# Nanobody design against the UPF0235 protein Acid_4414

The target is the bacterial UPF0235 protein Acid_4414.

Target sequence: MARLTVRVHPRARRSEITGRLGDAWKLALAAPPVDGKANDECVRFLAGWAGVPRSRVRIVTGLTSRIKVVEIEGVPQEDLERRLKASP

Starting nanobody, numbered sequentially rather than by an antibody scheme: QVQLVESGGGSVQAGGSLRLSCAASGNILSFTAMGWFRQAPGKEREGVAALSVGFRVTYYADSVKGRFTVSLDNAKNTVYLQMNSLKPEDTALYYCAAVRMFDGDDILGPGGYDYWGQGTQVTVSA

Co-folded model of the target and the binder:
Amino acid sequence: MARLTVRVHPRARRSEITGRLGDAWKLALAAPPVDGKANDECVRFLAGWAGVPRSRVRIVTGLTSRIKVVEIEGVPQEDLERRLKASP
Amino acid sequence: QVQLVESGGGSVQAGGSLRLSCAASGNILSFTAMGWFRQAPGKEREGVAALSVGFRVTYYADSVKGRFTVSLDNAKNTVYLQMNSLKPEDTALYYCAAVRMFDGDDILGPGGYDYWGQGTQVTVSA
């Protein structure tokens, strides 16, 4: 079970991890910031990025905030951090 | 354009082993999921083994757990399927598949994959 903190930026042209911001990662989302659409896109994108089923990804805090903590089931924390640091 | 080329198929007696290889023409790290699928005559294509490329988390069909191992070699740009304790029921055409951004609930479902090889035949005789 791994956790990452993201700062989300809705209304992007495409969803992507755009860089680091302190202990958080900047996450552009191709979704409006309304009615849970940004949250749905956050889960969809991170599941796809991780190559895991959507059911393995959930937002544990920050459902109404730009700062979210996301949990990925079945992935060790060390592996998540290594992948994020290696990402361009 | 990406191409996937399977190799390593052949005929083997029950209880034997084979290792399949799937060589990618493009950067294998550009995919988020890769997997092995098989199709026997008259049957639907089914997922056998898959992995998350970035995390190397592996998934197996119940029928092959403990016998098959999927692995990735970044340096050779290749995914492998080690098949041990083969049974006649494993006879099928085996395909390698990949996707750049996995989107779905079942990583062993063929519908989640965009790139496919042409397949390599595995025949297991009693």

All structures are computed, and changes in binding reflect how a structure prediction model scores each variant's interface, not any measurement.

## Side chains of CDR2 and CDR3

Trial 1 makes two replacements in the binder's CDR2, F to Y at position 55 and Y to F at position 59. Predicted affinity falls relative to the baseline, the best design so far, which here is the starting sequence. One ring gains a hydroxyl and the other loses one. Neither design is placed reliably on the target, so contacts cannot explain the difference.

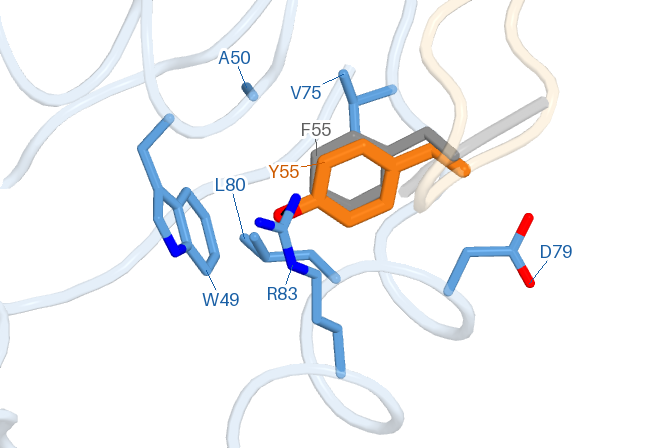
F to Y at binder position 55 near target W49, A50, V75 and L80, with the old side chain gray, the new one orange and target residues blue. Throughout, dashed lines are the polar contacts of just the one model drawn; the discussion ignores those that don't recur across predictions.

Trial 2 combines Y to L at position 59 with G to M at position 104, in CDR3. The variant is inferior by the score. An aromatic ring gives way to a smaller branched group, and a flexible glycine acquires a long side chain. The binding mode remains uncertain, and the cost cannot be assigned to either replacement.

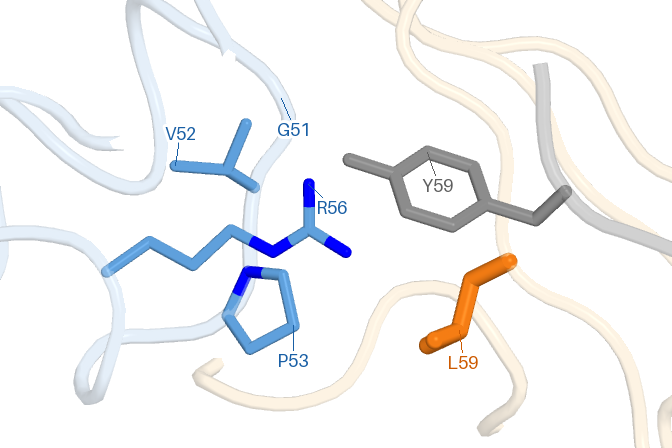
Y to L at binder position 59, with target G51, V52, P53 and R56.

In trial 3, the replacements are S to T at position 52, Y to Q at position 59 and F to W at position 102. The modelled interface deteriorates. Position 59 becomes polar and nonaromatic while the other two side chains grow, but no dependable complex emerges to show which matters.

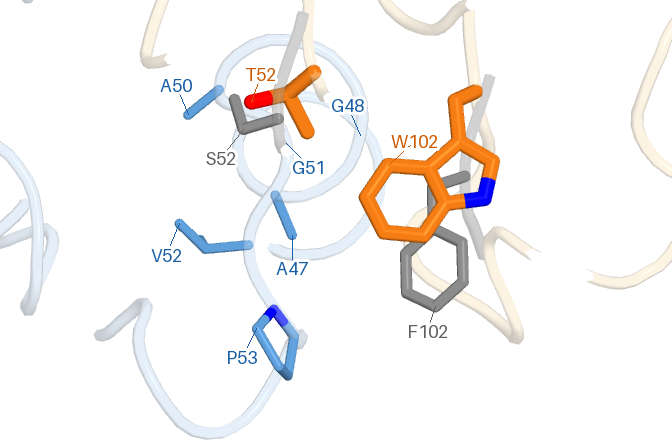
F to W at binder position 102 and S to T at position 52, near target G48, A50, G51, V52 and P53.

Trial 4 pairs G to K at position 54 with F to G at position 102. Predicted affinity is about unchanged, although contacts can now be described. Binder K54 lies against target W49 and hydrogen-bonds through its backbone to target R83, while binder G102 forms a hydrogen bond between its backbone and that of target G48. These contacts bring no net advantage, and the starting design remains the baseline.

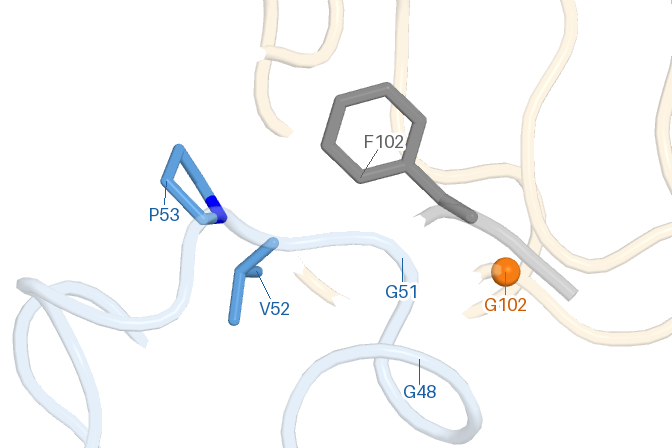
F to G at binder position 102, with target G48, G51, V52 and P53.

Trial 5 makes a single replacement, Y to W at position 59. Predicted affinity rises sharply. The tyrosine design had no settled placement, whereas W59 rests against target V52, P53 and R56. The broad indole ring can cover valine and proline while reaching the arginine, which plausibly anchors the complex better than the smaller Y, F, L or Q. The variant becomes the baseline.

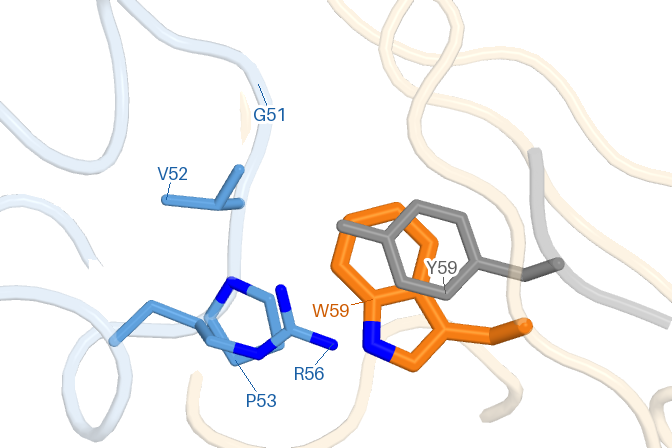
Y to W at binder position 59, with target G51, V52, P53 and R56.

## Around target residues A50 to P53

Trial 6 introduces F to P at position 102, and the modelled interface deteriorates severely. In the baseline, binder F102 lies against target V52 and P53, the same nonpolar patch that W59 covers. With proline, the model no longer places the binder reliably. Proline removes the aromatic surface, restricts the loop and lacks a backbone NH, any of which could contribute.

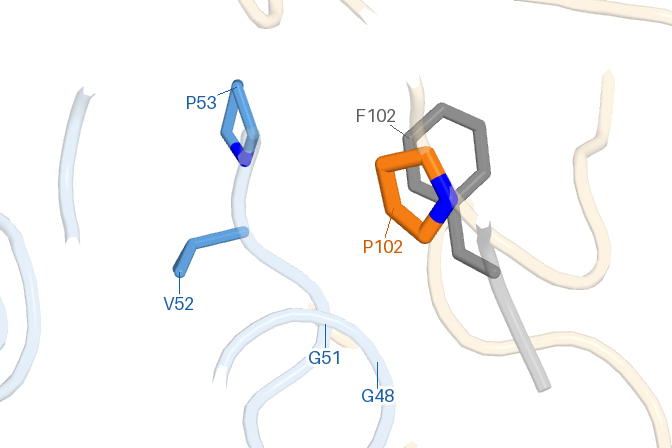
F to P at binder position 102, with target G48, G51, V52 and P53.

With S to N at position 52, trial 7 is far inferior by the score. Binder S52 hydrogen-bonds to the backbone of target A50 and sits against target G51, but the asparagine variant has no dependable binding mode. Asparagine can also form hydrogen bonds, so the likely difficulty is fitting its longer side chain so close to the target's main chain.

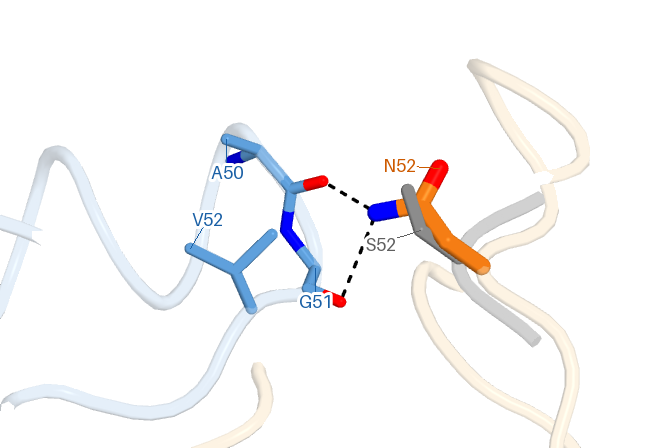
S to N at binder position 52, with target A50, G51 and V52.

Trial 8 tests S to H at position 52. Predicted affinity drops steeply. The serine's contacts with target A50 and G51 again give way to an uncertain placement. Together, the asparagine and histidine results suggest a tight space where polarity alone is insufficient and a short hydroxyl-bearing side chain fits well.

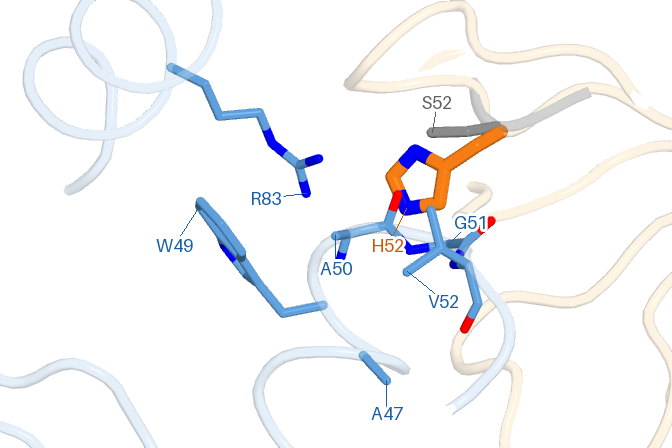
S to H at binder position 52, with the variant overlaid on the earlier design's pose near target W49, A50, G51 and V52.

## Around target residues G48, W49 and R83

Trial 9 combines G to D at position 54 with F to A at position 55. The result is far inferior by the score. Binder G54 only grazes target R83, but F55 nestles among target W49, A50, V75, D79, L80 and R83, and the variant cannot be placed with confidence. Alanine would leave this largely hydrophobic site unfilled. That is a likely cause, although the effect of the aspartate is not separated from it.

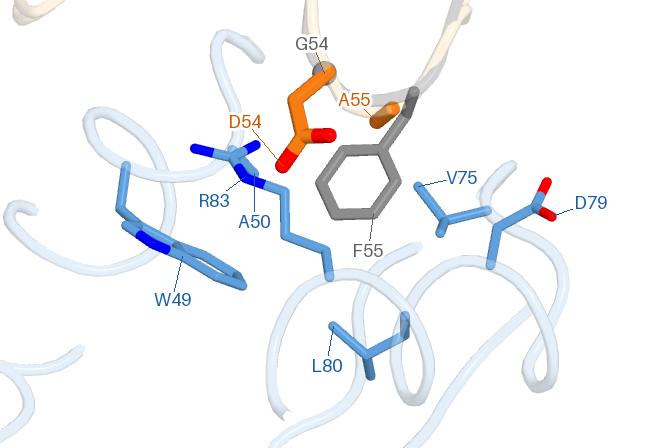
F to A at binder position 55 and G to D at position 54, with the variant overlaid on the earlier design's pose near target W49, V75, L80 and R83.

Trial 10 makes T to N at position 32 and A to T at position 33, both in CDR1, along with F to M at position 102. The modelled interface deteriorates greatly. In the baseline, T32 hydrogen-bonds to the backbone of target G48 and leans on target W49, A33 brushes target G51, and F102 covers target V52 and P53. The variant has no reliable placement, and its loss cannot be divided among the three replacements.

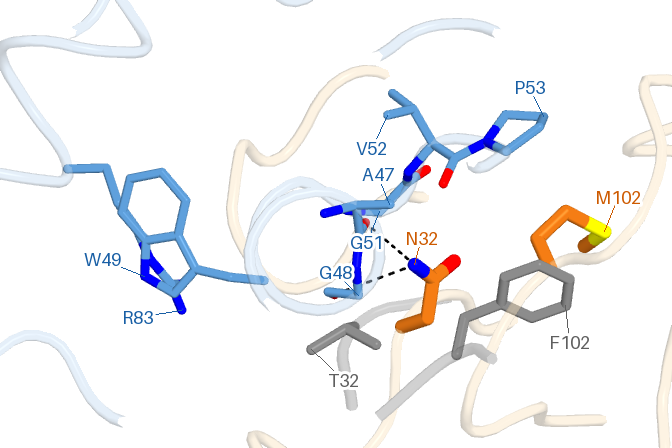
T to N at binder position 32 and F to M at position 102, near target G48, W49, G51, V52 and P53.

## Where CDR2 and CDR3 meet the target's helices

In trial 11, the replacement is G to Q at position 104. Predicted affinity falls. The glycine's backbone hydrogen-bonds to that of target R54, whereas the glutamine only skims target P53 and R54. A long side chain may alter the local shape of the loop without adding useful contact in return.

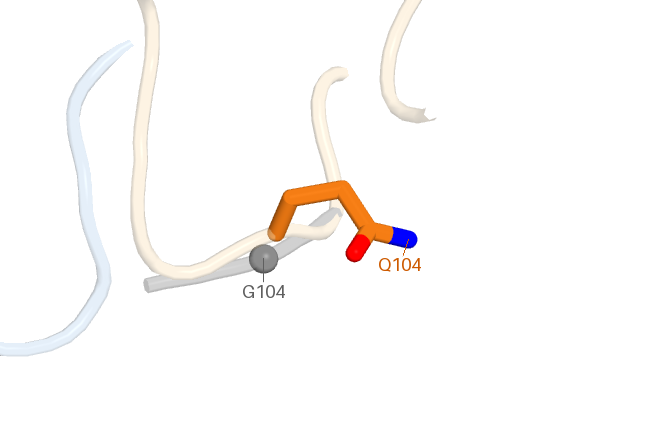
G to Q at binder position 104, with no target residue close enough to be drawn.

Trial 12 pairs G to H at position 54 with M to F at position 101. The modelled interface improves markedly. H54 rests against target R83, which glycine scarcely reached. F101 keeps the methionine's contacts with target F45, G48 and W49 and extends to R44, while binder F102 gains a hydrogen bond between its backbone and that of target G48. A phenyl ring suits this aromatic helical surface, and histidine offers a flat face to the arginine. Either may account for the gain, and both enter the baseline.

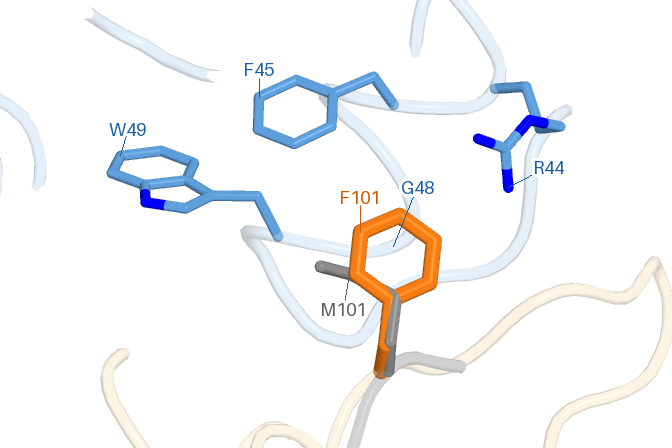
M to F at binder position 101, with target R44, F45, G48 and W49.

Trial 13 makes the replacement F to W at position 102 on its own. Predicted affinity falls sharply. F102 holds the backbone hydrogen bond with target G48 and fits against target G51, V52 and P53, but W102 makes only glancing contact with them. Binder F101 also loses target R44, and binder G104 loses its hydrogen bond to target R54. The larger ring appears to unsettle this whole stretch of CDR3.

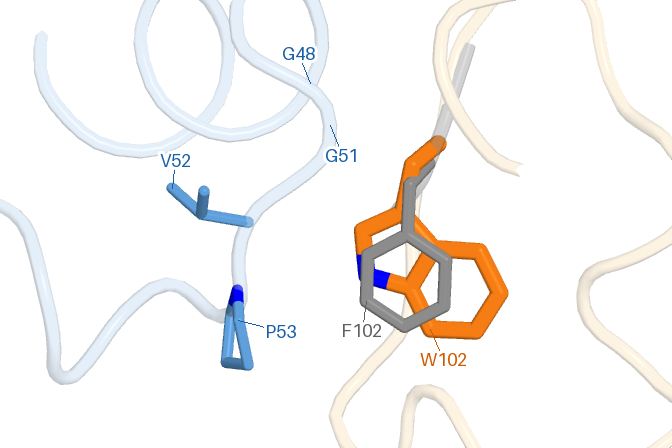
F to W at binder position 102, with target G48, G51, V52 and P53.

Trial 14 introduces F to L at position 55 and F to L at position 101. The variant is inferior by the score. L55 keeps target A50, V75 and R83 but loses W49, D79 and L80. L101 keeps target G48 and W49 but loses R44 and F45. Hydrophobicity alone seems insufficient, since leucine covers less of each site than a ring does, though the individual costs are unknown.

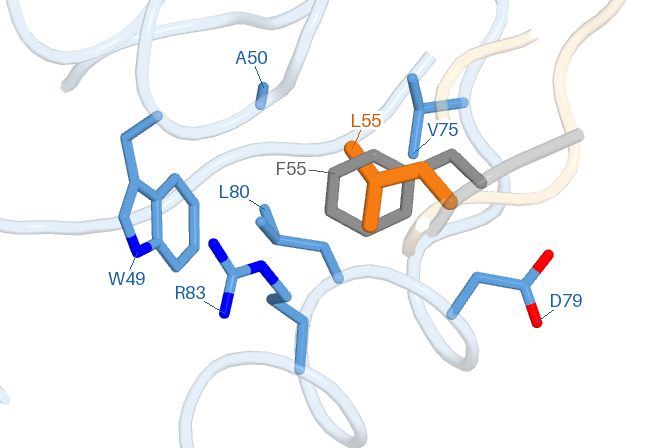
F to L at binder position 55, with target W49, A50, V75, D79, L80 and R83.

## Across the target's loops and adjoining helices

Trial 15 comprises V to W at position 57, W to L at position 59 and F to G at position 101. The modelled interface deteriorates drastically. In the baseline, V57 lightly touches target R56, G74 and V75, while W59 and F101 cover the patches around target P53 and F45, respectively. The variant has no trustworthy placement. Removing both rings is a plausible cause, which leaves the effect of tryptophan at position 57 unresolved.

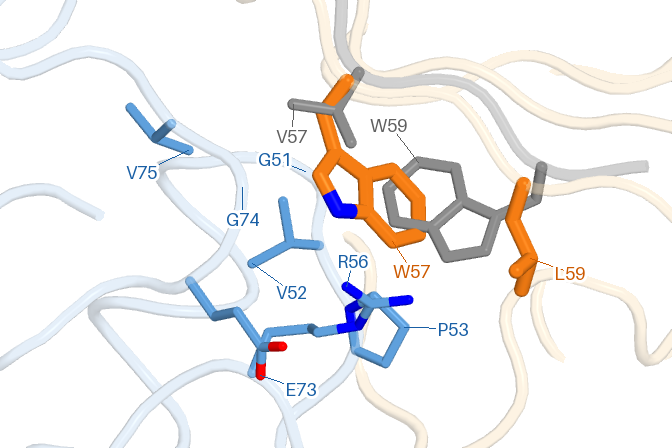
V to W at binder position 57 and W to L at position 59, near target V52, P53, R56, G74 and V75.

Trial 16 makes H to K at position 54, G to A at position 104 and D to N at position 105. Predicted affinity holds about level. Where H54 rested on target R83, K54 hydrogen-bonds to it through the backbone, and also lies against target W49 and bonds to its main chain. A104 loses the glycine's hydrogen bond to target R54, and N105, like the aspartate, only brushes target P53 and R54. Gains and losses may cancel, or each may be small. The baseline is retained.

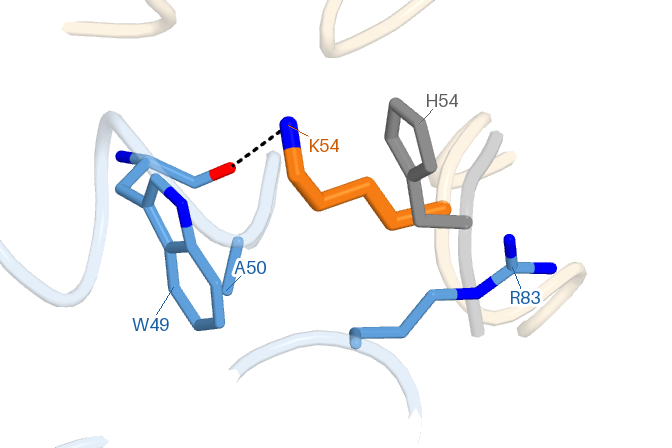
H to K at binder position 54, with target W49, A50 and R83.

Trial 17 restores two starting residues, with W to Y at position 59 and F to M at position 101. Predicted affinity falls. Y59 retains target P53 but loses V52 and R56, and M101 retains target F45, G48 and W49 but loses R44. The narrower coverage agrees with the benefit of W59 isolated in trial 5. The separate contribution of F101 remains unknown.

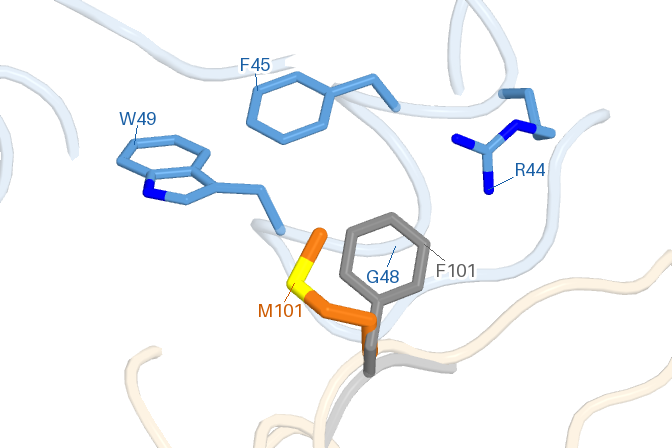
F to M at binder position 101, with target R44, F45, G48 and W49.

In trial 18, the replacements are S to A at position 52, V to A at position 57 and I to P at position 107. The design is inferior by the score. A52 lacks the hydroxyl that bonds to the backbone of target A50, A57 merely brushes target G74, and P107 keeps the isoleucine's contact with target P53. Binder D103 no longer lies against target R44, and binder G104 loses its hydrogen bond to target R54. The missing hydroxyl and a stiffer CDR3 are both possible causes.

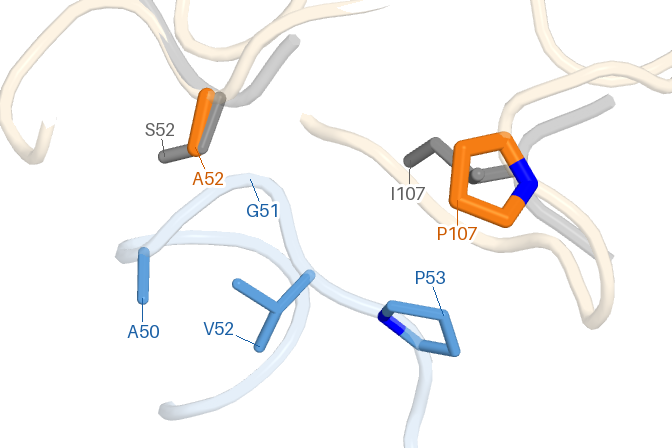
S to A at binder position 52 and I to P at position 107, with target A50, G51, V52 and P53.

Trial 19 combines A to T at position 33, V to I at position 57 and D to K at position 114, in CDR3. The modelled interface improves. T33 turns a faint contact with target G51 into a hydrogen bond to its backbone, and the longer I57 settles against target G74, which valine only grazed. Position 114 makes no consistent target contact with either residue. Binder I107 gains target V52, while binder T32 and G104 lose their hydrogen bonds to target G48 and R54, respectively.

The closer fit at positions 33 and 57 may outweigh those losses, but no replacement is isolated. T33 also appears in trial 10, whose decline may therefore owe more to its other replacements. All three are carried into the baseline.

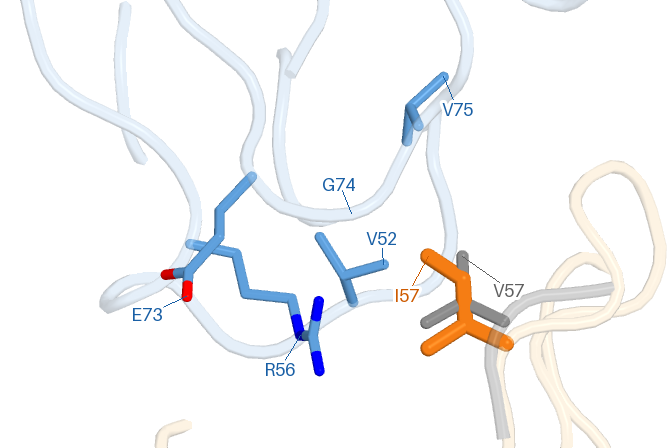
V to I at binder position 57, with target V52, R56, E73, G74 and V75.

## The interface as a whole

The design from trial 19 is the best overall, with a confidently modelled interface and a predicted affinity far above that of the start. It carries T33, H54, I57, W59, F101 and K114.

Final sequence: QVQLVESGGGSVQAGGSLRLSCAASGNILSFTTMGWFRQAPGKEREGVAALSVHFRITWYADSVKGRFTVSLDNAKNTVYLQMNSLKPEDTALYYCAAVRFFDGDDILGPGGYKYWGQGTQVTVSA

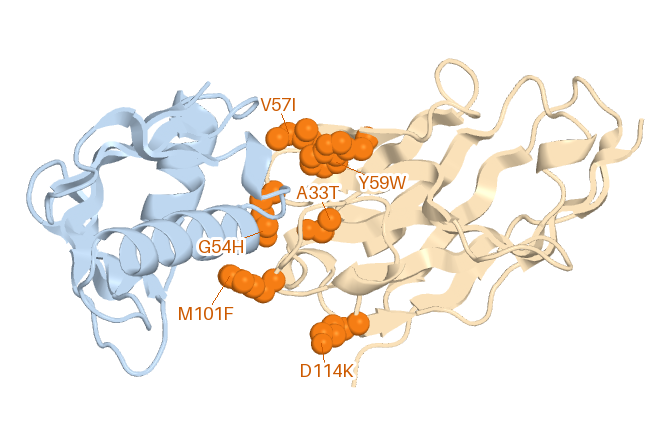
The final complex, with the target pale blue, the binder pale orange and side chains that differ from the start as orange spheres.

The predictions favor aromatic side chains matched in size to each part of this target. Tryptophan at binder position 59, over target V52, P53 and R56, is the one gain traced to a single replacement. Phenylalanine is preferred at position 102, where it meets target G51, V52 and P53 and its backbone bonds to target G48. With less direct evidence, phenylalanine also suits position 55, among target W49, A50, V75 and L80, and position 101, along the target helix from R44 to W49.

Small hydroxyl-bearing residues suit the target's exposed backbone, with binder S52 bonding to A50 and T33 to G51. Around these contacts, binder I57 meets target G74 and binder I107 covers target V52 and P53. Position 54 appears to accept histidine or lysine beside target R83. Binder D103 forms salt bridges with target R44 and R54, which suggests keeping an acidic residue there, although it is never varied.

The predictions disfavor asparagine or histidine at position 52, proline or tryptophan at position 102, and glutamine at position 104. They also argue against shrinking the rings at positions 55, 59 and 101, since every trial that does so is inferior by the score, albeit always with other replacements present.